Designing a nanobody against a bacterial DUF2283 protein

The target is a bacterial DUF2283 domain-containing protein: MKKVLYSKPYSYLVIEKDQDLYLTYFTGGPVEIDICVKLTKDKKSVIDKEGEVSITKIIEALKSDRNEMLSRRVTPSVRP

The starting nanobody, numbered sequentially along its chain, is: EVQLVESGGGLVQAGGSLRLSCVASGIDIEYRRMAWYRQPPGNERDWVATIMLDHPKYADSVKGRFTVSRDNAKNTLYLQMNSLEPEDTATYYCWDGSNGIWGQGTLVTVSS

Predicted structure:
Amino acid sequence: MKKVLYSKPYSYLVIEKDQDLYLTYFTGGPVEIDICVKLTKDKKSVIDKEGEVSITKIIEALKSDRNEMLSRRVTPSVRP
Amino acid sequence: EVQLVESGGGLVQAGGSLRLSCVASGIDIEYRRMAWYRQPPGNERDWVATIMLDHPKYADSVKGRFTVSRDNAKNTLYLQMNSLEPEDTATYYCWDGSNGIWGQGTLVTVSS
């Protein structure tokens, strides 16, 4: 079962699937490519407390570290 | 199987209005970046409007005249086109930005 916990238009979705937490975010462009990573359990607690600020920080870290993004990327991206 | 089916195109006089529909199947469009593009005869495909959730965006050439919207219950994307001009003549395509899927297109002809 999938549930959207947090969303921001054009930016991201945070999705719970089978008790795991996923962040799907968008890279822009005319054909938009999404990138999906699985989040650790400690990240859920941080997101619940800090909201968008923590989600934005996670996305910026992934954008700045391609190797980290690729090591965590889930394909196909999790969607509602 | 993801499918997008456009309808509502036709011949209309300048100054007139049309509403295009795009019925989606195989996806729930609510959380998807959905868009309208158009291809004028002999030209490249141009972006018209995009919507995700309740946040539309428009090309400068159509702002104030076109409105993109959706009906989640019908899983349908709409493009309301008012104050049509001959330059709006094109085949209009629905697009699922998340999957890169195009509809078949619906032709709009605006006569002067």
């Amino acid at each position: 079962m999938k549930k959207v916990l947090y969303s921001k238009p054009y930016s991201y979705l945070v999705i719970e699937k089978d008790q795991d937490l996923y962040l799907t975010y968008f890279t822009g462009g005319p054909v938009e490519i999404d990138i999906c990573v699985k989040l650790t359990k400690d990240k859920k607690s941080v997101i619940d407390k800090e909201g968008e600020v923590s989600i934005t920080k996670i996305i910026e870290a992934l954008k700045s570290d391609r190797n980290e993004m690729l090591s965590r990327r889930v394909t196909p991206s999790v969607r509602p | 199987e993801v499918q997008l089916v456009e309808s509502g195109g036709g011949l209309v006089q300048a100054g007139g209005s049309l509403r295009l529909s795009c019925v989606a199947s195989g996806i729930d469009i609510e959380y998807r970046r959905m868009a309208w593009y158009r291809q004028p005869p002999g030209n490249e495909r141009d972006w018209v409007a995009t919507i995700m959730l309740d946040h539309p965006k428009y090309a400068d050439s159509v702002k104030g005249r076109f409105t993109v919207s959706r009906d989640n219950a019908k899983n349908t994307l709409y493009l309301q086109m008012n104050s049509l001009e001959p330059e709006d003549t094109a085949t209009y395509y629905c697009w699922d930005g998340s999957n890169g899927i195009w509809g078949q297109g619906t032709l709009v002809t605006v006569s002067s």

Every structure described here, and every rise or fall in binding, is a computational estimate rather than a measurement.

The first mutant carries G26D, R32N and N99T. Binder R32, in CDR1, sits near the like charge of target R79, while G26 and N99 have no steady partner. Computed binding goes up sharply. N32 hydrogen-bonds to target R79, and binder R33 moves its salt bridge from target E32 to D34. Relief of charge repulsion is a plausible cause, though no substitution is tested alone. This mutant becomes the reference, the design on which new substitutions are made and judged.

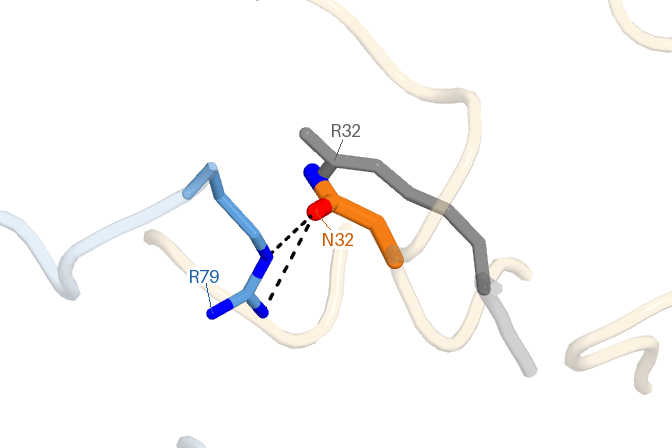
R32N beside target R79, with the old side chain gray, the new one orange and target residues blue. The close-ups each come from a single predicted structure, whose polar contacts are dashed; only those that persist from model to model count as bonds in the text.

Next come I27V and M52L. I27 has no steady contact, whereas M52, in CDR2, rests against target P9, Y10, L13 and F26. The pair is predicted to impair binding severely. No reliable complex emerges, so the contacts cannot explain why such conservative changes cost so much.

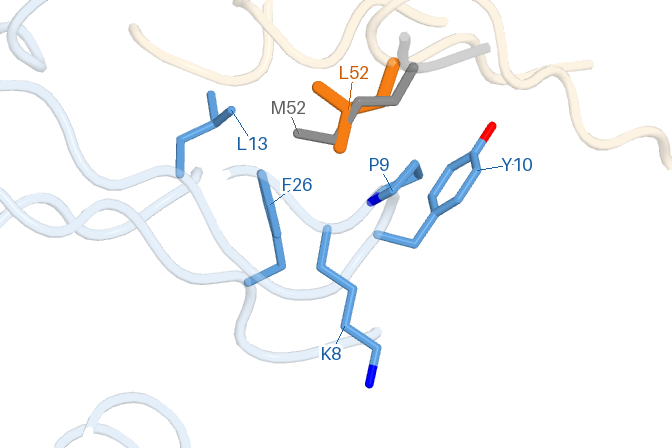
M52L with target P9, Y10, L13 and F26.

Y31R and H55D alter a tyrosine lying on target V4, L13 and P80 and a histidine touching target P9 and Y10. Computed binding goes far down, and the nanobody's placement becomes uncertain. Charged side chains may suit these largely nonpolar patches poorly.

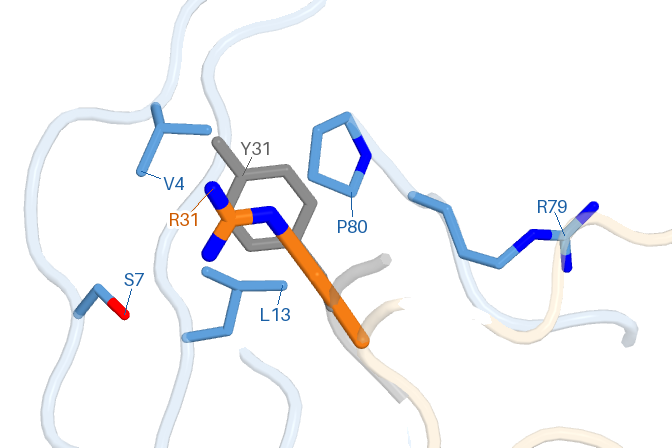
Y31R with target V4, L13, R79 and P80.

R33G is combined with S98F and T99V. R33 packs against target Y10 and F26, bonds to the E32 backbone and pairs with D34; the two CDR3 residues only graze the target. A large drop in computed binding follows, with no dependable structure. Glycine cannot replace the arginine's side-chain interactions, which probably contributes.

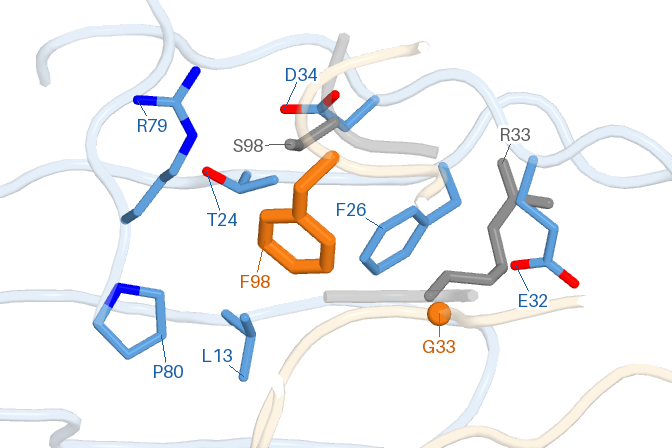
S98F and R33G with target F26, E32, D34 and R79.

In the mutant with T50V and G97D, the replaced threonine contacts target Y10, and the glycine shares a backbone hydrogen bond with target D34. Computed binding goes down steeply, leaving no clear binding mode. An aspartate here could both crowd and repel target D34.

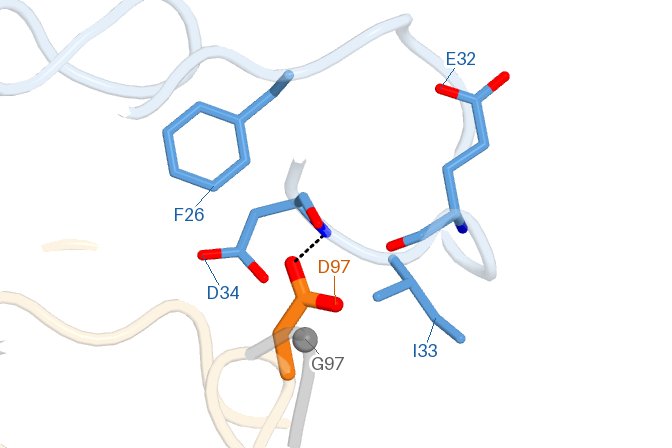
G97D with target E32, I33 and D34.

K57A, G97Q and G100D change a lysine resting on target Y10, the glycine bonded to target D34 and a glycine brushing target I33. Together they are predicted to impair binding greatly. The complex is poorly defined, but lost packing and crowding at the former glycines are both possible causes.

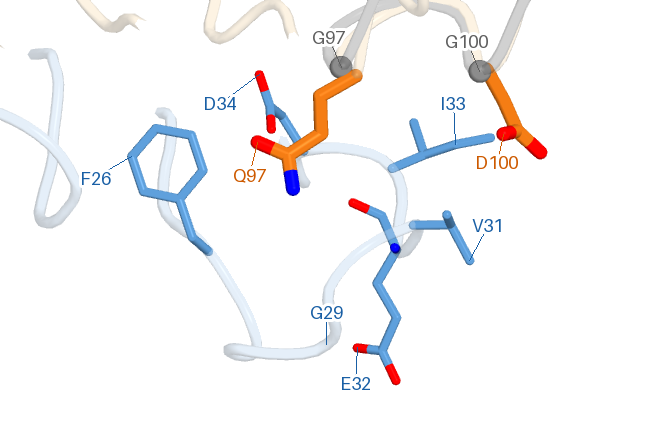
G97Q and G100D overlaid on the reference pose, with target E32, I33 and D34.

I27V returns, now with Y31I. I27 still lacks a steady partner, and Y31 lies on target V4, L13 and P80. Computed binding goes up. I31 packs against target K2 and I15, and V27 against target S77 and V78. Binder D26 and D28 gain backbone hydrogen bonds to target R79 and S77, respectively, although some contacts disappear, including the bond from N32 to target R79. The smaller residue at 31 may let CDR1 settle along the target's C-terminal loop. Both substitutions enter the reference.

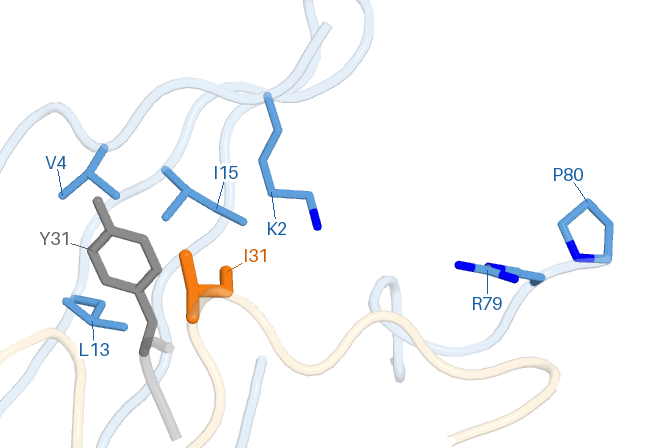
Y31I with target K2, V4, L13, I15 and P80.

T50Y, P56V and G100S follow. T50 sits against target Y10, which P56 only skims, and G100 lightly touches target I33. The predicted effect is a severe impairment of binding, without a trustworthy pose. A tyrosine at 50 may be too bulky beside target Y10, and replacing proline and glycine could reshape the loops.

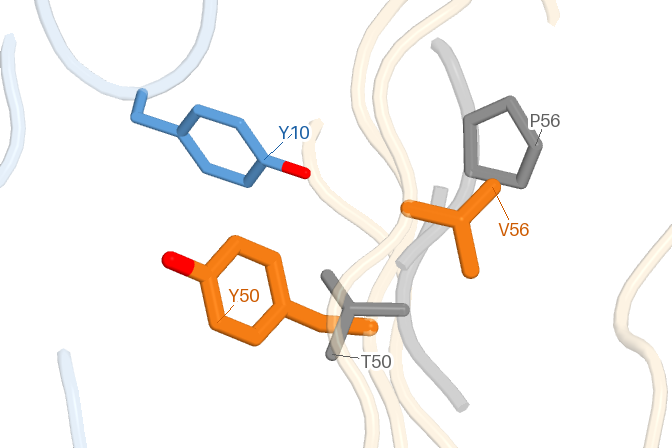
T50Y and P56V with target Y10.

R33M and K57A remove two positive side chains that touch target Y10; R33 also bonds to target D34 and the backbone of P30 and E32. Computed binding goes down heavily, and no convincing complex forms. Methionine offers a long chain but no salt bridge, suggesting that the arginine's polar tip matters, though K57A may share the blame.

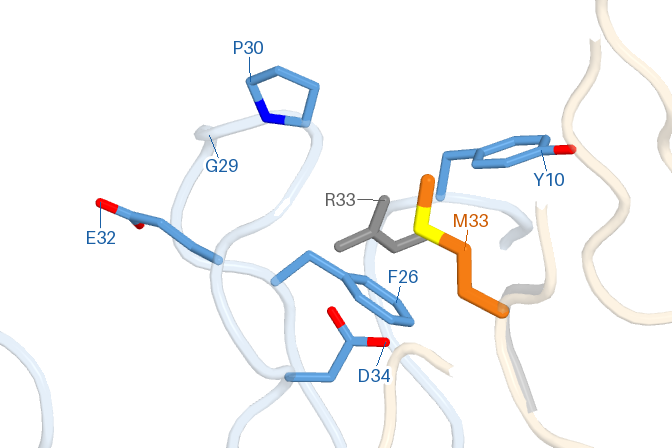
R33M overlaid on the reference pose, with target Y10, F26, P30, E32 and D34.

Another mutant joins T50A, H55I and S98R. T50 and H55 contact the target's P9–Y10 loop, and S98 hydrogen-bonds to target S77. Computed binding goes down. A50 and I55 still engage that loop, while R98 bonds to the backbone of target S77 and presses against the positive R79. Binder D26 loses its backbone bond to R79. Repulsion and a looser CDR1 may outweigh the new contacts.

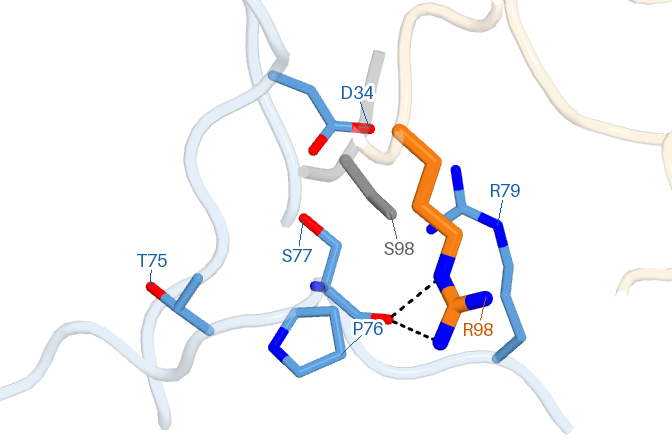
S98R with target D34, S77 and R79.

T50Y and H55Y put tyrosines at two positions that touch the target's P9–Y10 loop. This is predicted to impair binding strongly, and the docking is unresolved. Both mutants containing Y50 fare badly, consistent with limited room there, though neither isolates it.

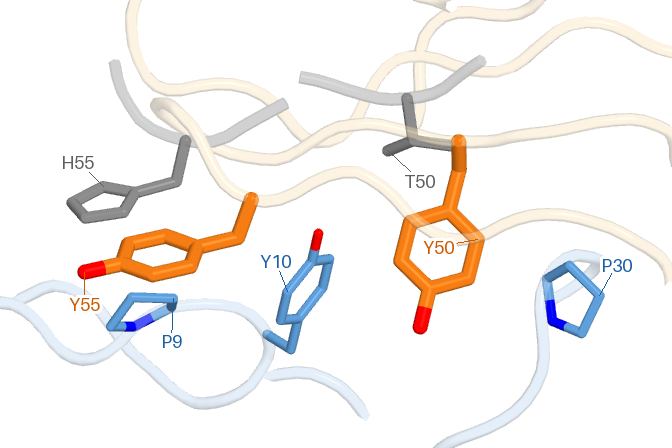
H55Y and T50Y with target P9, Y10 and P30.

G97L and G100W enlarge the CDR3 glycines that meet target D34 and I33. Computed binding goes far down, with no settled arrangement of the chains. The close backbone approach at 97 may leave little space for a side chain.

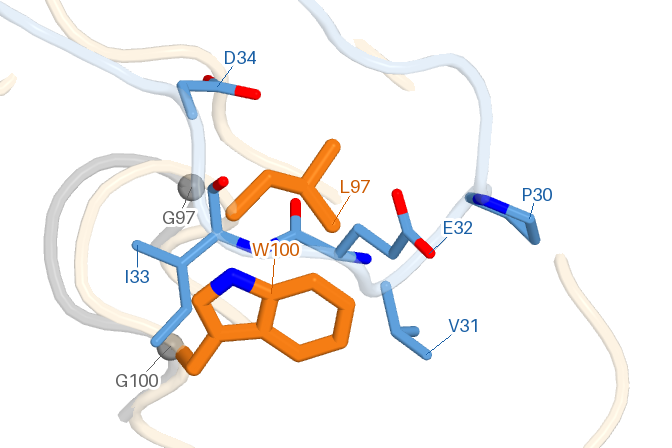
G100W and G97L overlaid on the reference pose, with target V31, I33 and D34.

V27I is paired with S98R. V27 lies against target S77 and V78, and S98 bonds to target S77. Computed binding goes down markedly. R98 again sits by target R79, I27 makes no steady contact, and the backbone bonds from CDR1 to target S77 and R79 vanish. Because both R98 mutants loosen CDR1, the arginine is the likelier cause.

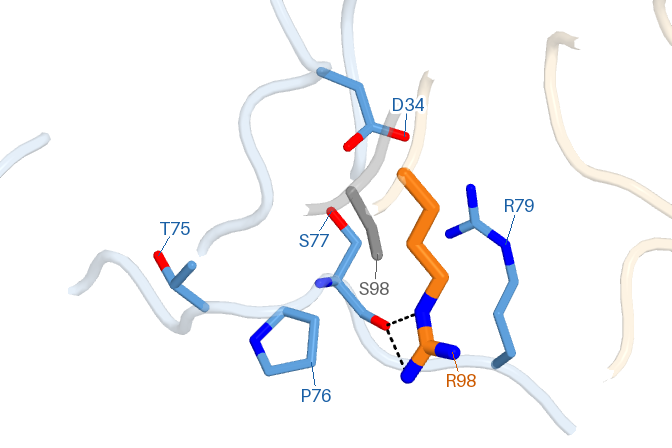
S98R with target T75, S77 and R79.

I31L and P56L replace the isoleucine packed against target K2 and I15 and the proline at the edge of target Y10. The combination is predicted to impair binding greatly and yields no reliable pose. Side-chain branching at 31 or backbone stiffness at 56 could matter, but the two cannot be separated.

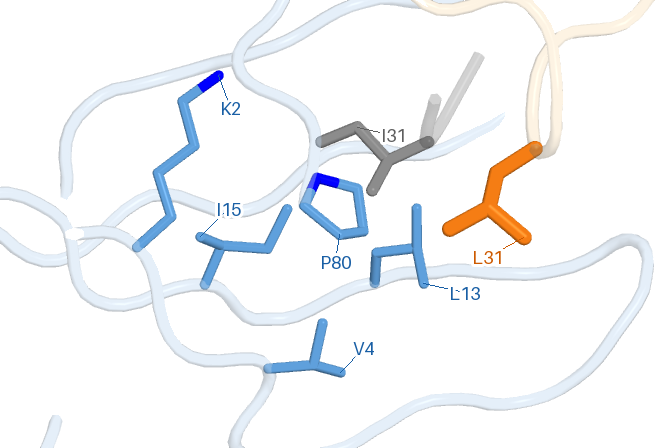
I31L with target K2, V4, L13 and I15.

V27I now accompanies M52L. V27 contacts target S77 and V78, and M52 contacts target P9, Y10, L13 and F26. This mutant is predicted to improve binding. I27 keeps the valine's partners, and L52 keeps all the methionine's except L13. Binder N32 gains a hydrogen bond to target S77, and binder Y37 one to the backbone of target P30. Leucine fared badly alongside V27 and Y31, so its fit probably depends on the rest of the interface. Both substitutions pass into the reference.

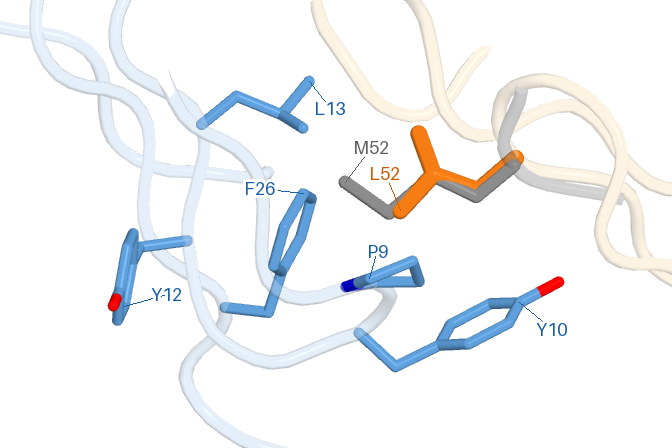
M52L with target P9, Y10, Y12, L13 and F26.

E30L and T99S affect peripheral residues: E30 brushes target K2, and T99 brushes target I33, T75 and V78. Computed binding goes down sharply, and the complex becomes uncertain. Such light contacts do not explain the size of the loss.

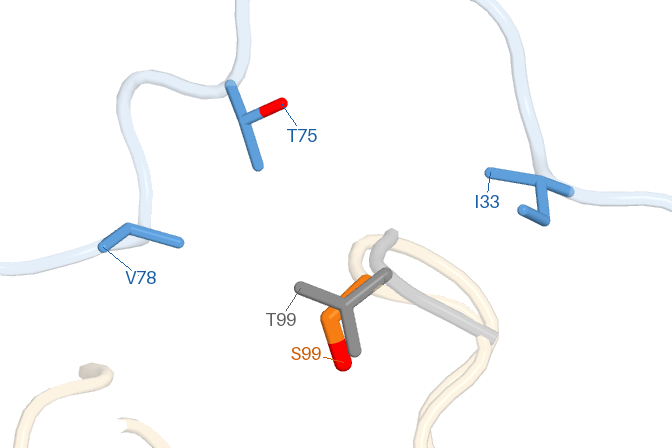
T99S overlaid on the reference pose, with target I33, T75 and V78.

With I31F and S98K, the residues replaced are those touching target K2 and I15 and bonding to target S77, respectively. A large impairment of binding is predicted, with no credible placement. A ring at 31 might displace CDR1, and lysine would bring positive charge toward target R79.

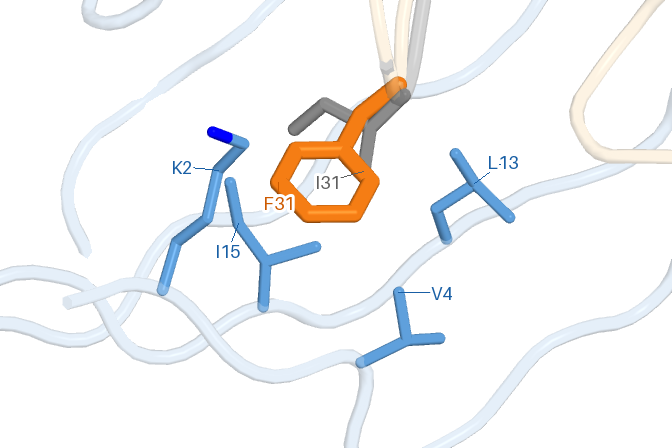
I31F overlaid on the reference pose, with target K2, V4, L13 and I15.

D26F, D28F and T99I come together. The aspartates make backbone bonds to target R79 and S77, D28 also forms salt bridges with target K2 and R79, and T99 makes only glancing contacts. Computed binding goes down steeply. No firm structure results, but phenylalanine at 28 cannot keep the salt bridges, a likely part of the cost.

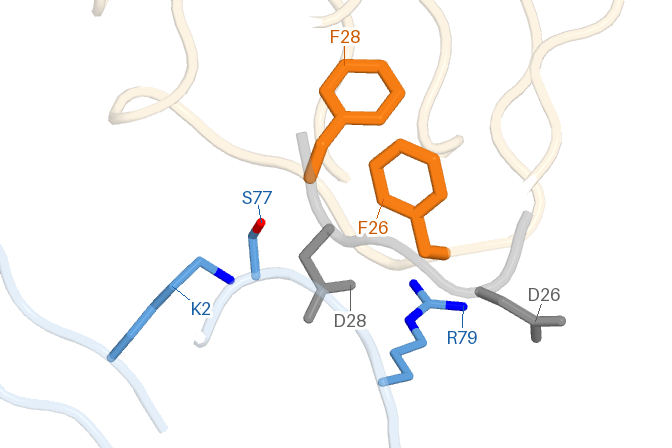
D28F and D26F overlaid on the reference pose, with target K2, S77 and R79.

D28T and I31D take the acid from the position bridging target K2 and R79 and put one where isoleucine meets target K2 and I15. They are predicted to impair binding severely, leaving the pose undetermined. Losing salt bridges and nonpolar packing at once is a reasonable explanation.

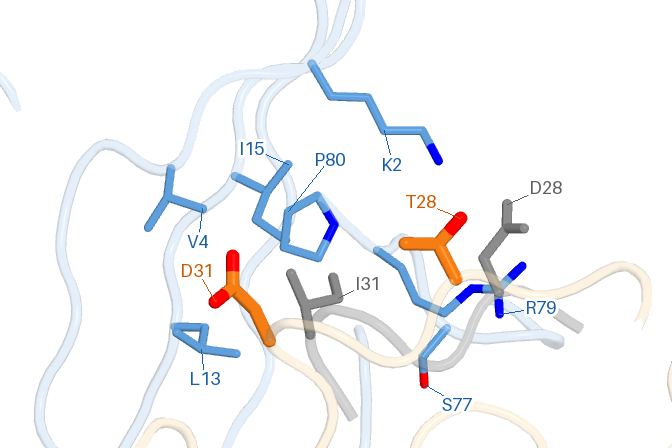
I31D and D28T with target K2, I15, S77 and R79.

The best design overall is the reference reached with V27I and M52L. It differs from the start by G26D, Y31I, R32N, M52L and N99T, with position 27 back at isoleucine. Its computed binding is far above that of the starting nanobody, and its interface is predicted with confidence.

Its sequence is: EVQLVESGGGLVQAGGSLRLSCVASDIDIEINRMAWYRQPPGNERDWVATILLDHPKYADSVKGRFTVSRDNAKNTLYLQMNSLEPEDTATYYCWDGSTGIWGQGTLVTVSS

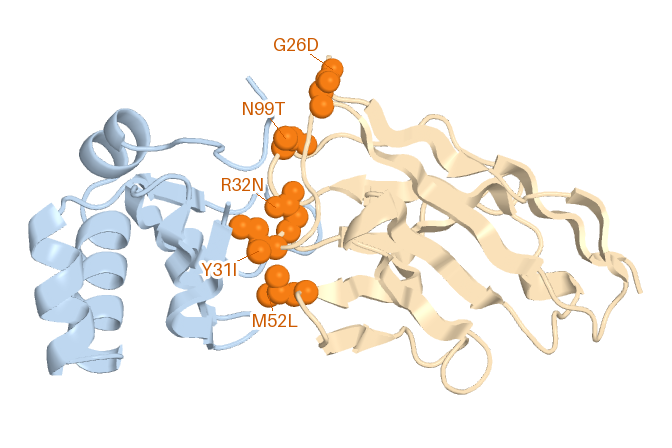
The whole final complex, with the target pale blue, the binder pale orange and side chains that differ from the start as orange spheres.

The predictions favor a CDR1 whose backbone pairs with target S77 and R79. Around that pairing they favor isoleucine or valine at binder 27, an aspartate at 28 between target K2 and R79, isoleucine at 31 against target K2 and I15, and a neutral polar residue at 32. Binder 33 is best left as arginine, which packs against target Y10 and F26 while pairing with D34.

At the target's P9–Y10 loop, the favored binder has a small threonine at 50 and a hydrophobic leucine or methionine at 52, depending on context, and retains H55 and K57. Binder Y37, W95 and W102 supply aromatic packing on target V31, though they are never varied. Glycine at 97 and serine at 98 hold target D34 and S77.

The predictions disfavor positive charge at binder 32 or 98 near target R79, charged or aromatic residues at 31, bulk at 50, replacement of the glycines at 97 and 100, and loss of the charges at 28 and 33. Since every mutant combines substitutions, each of these preferences remains an inference.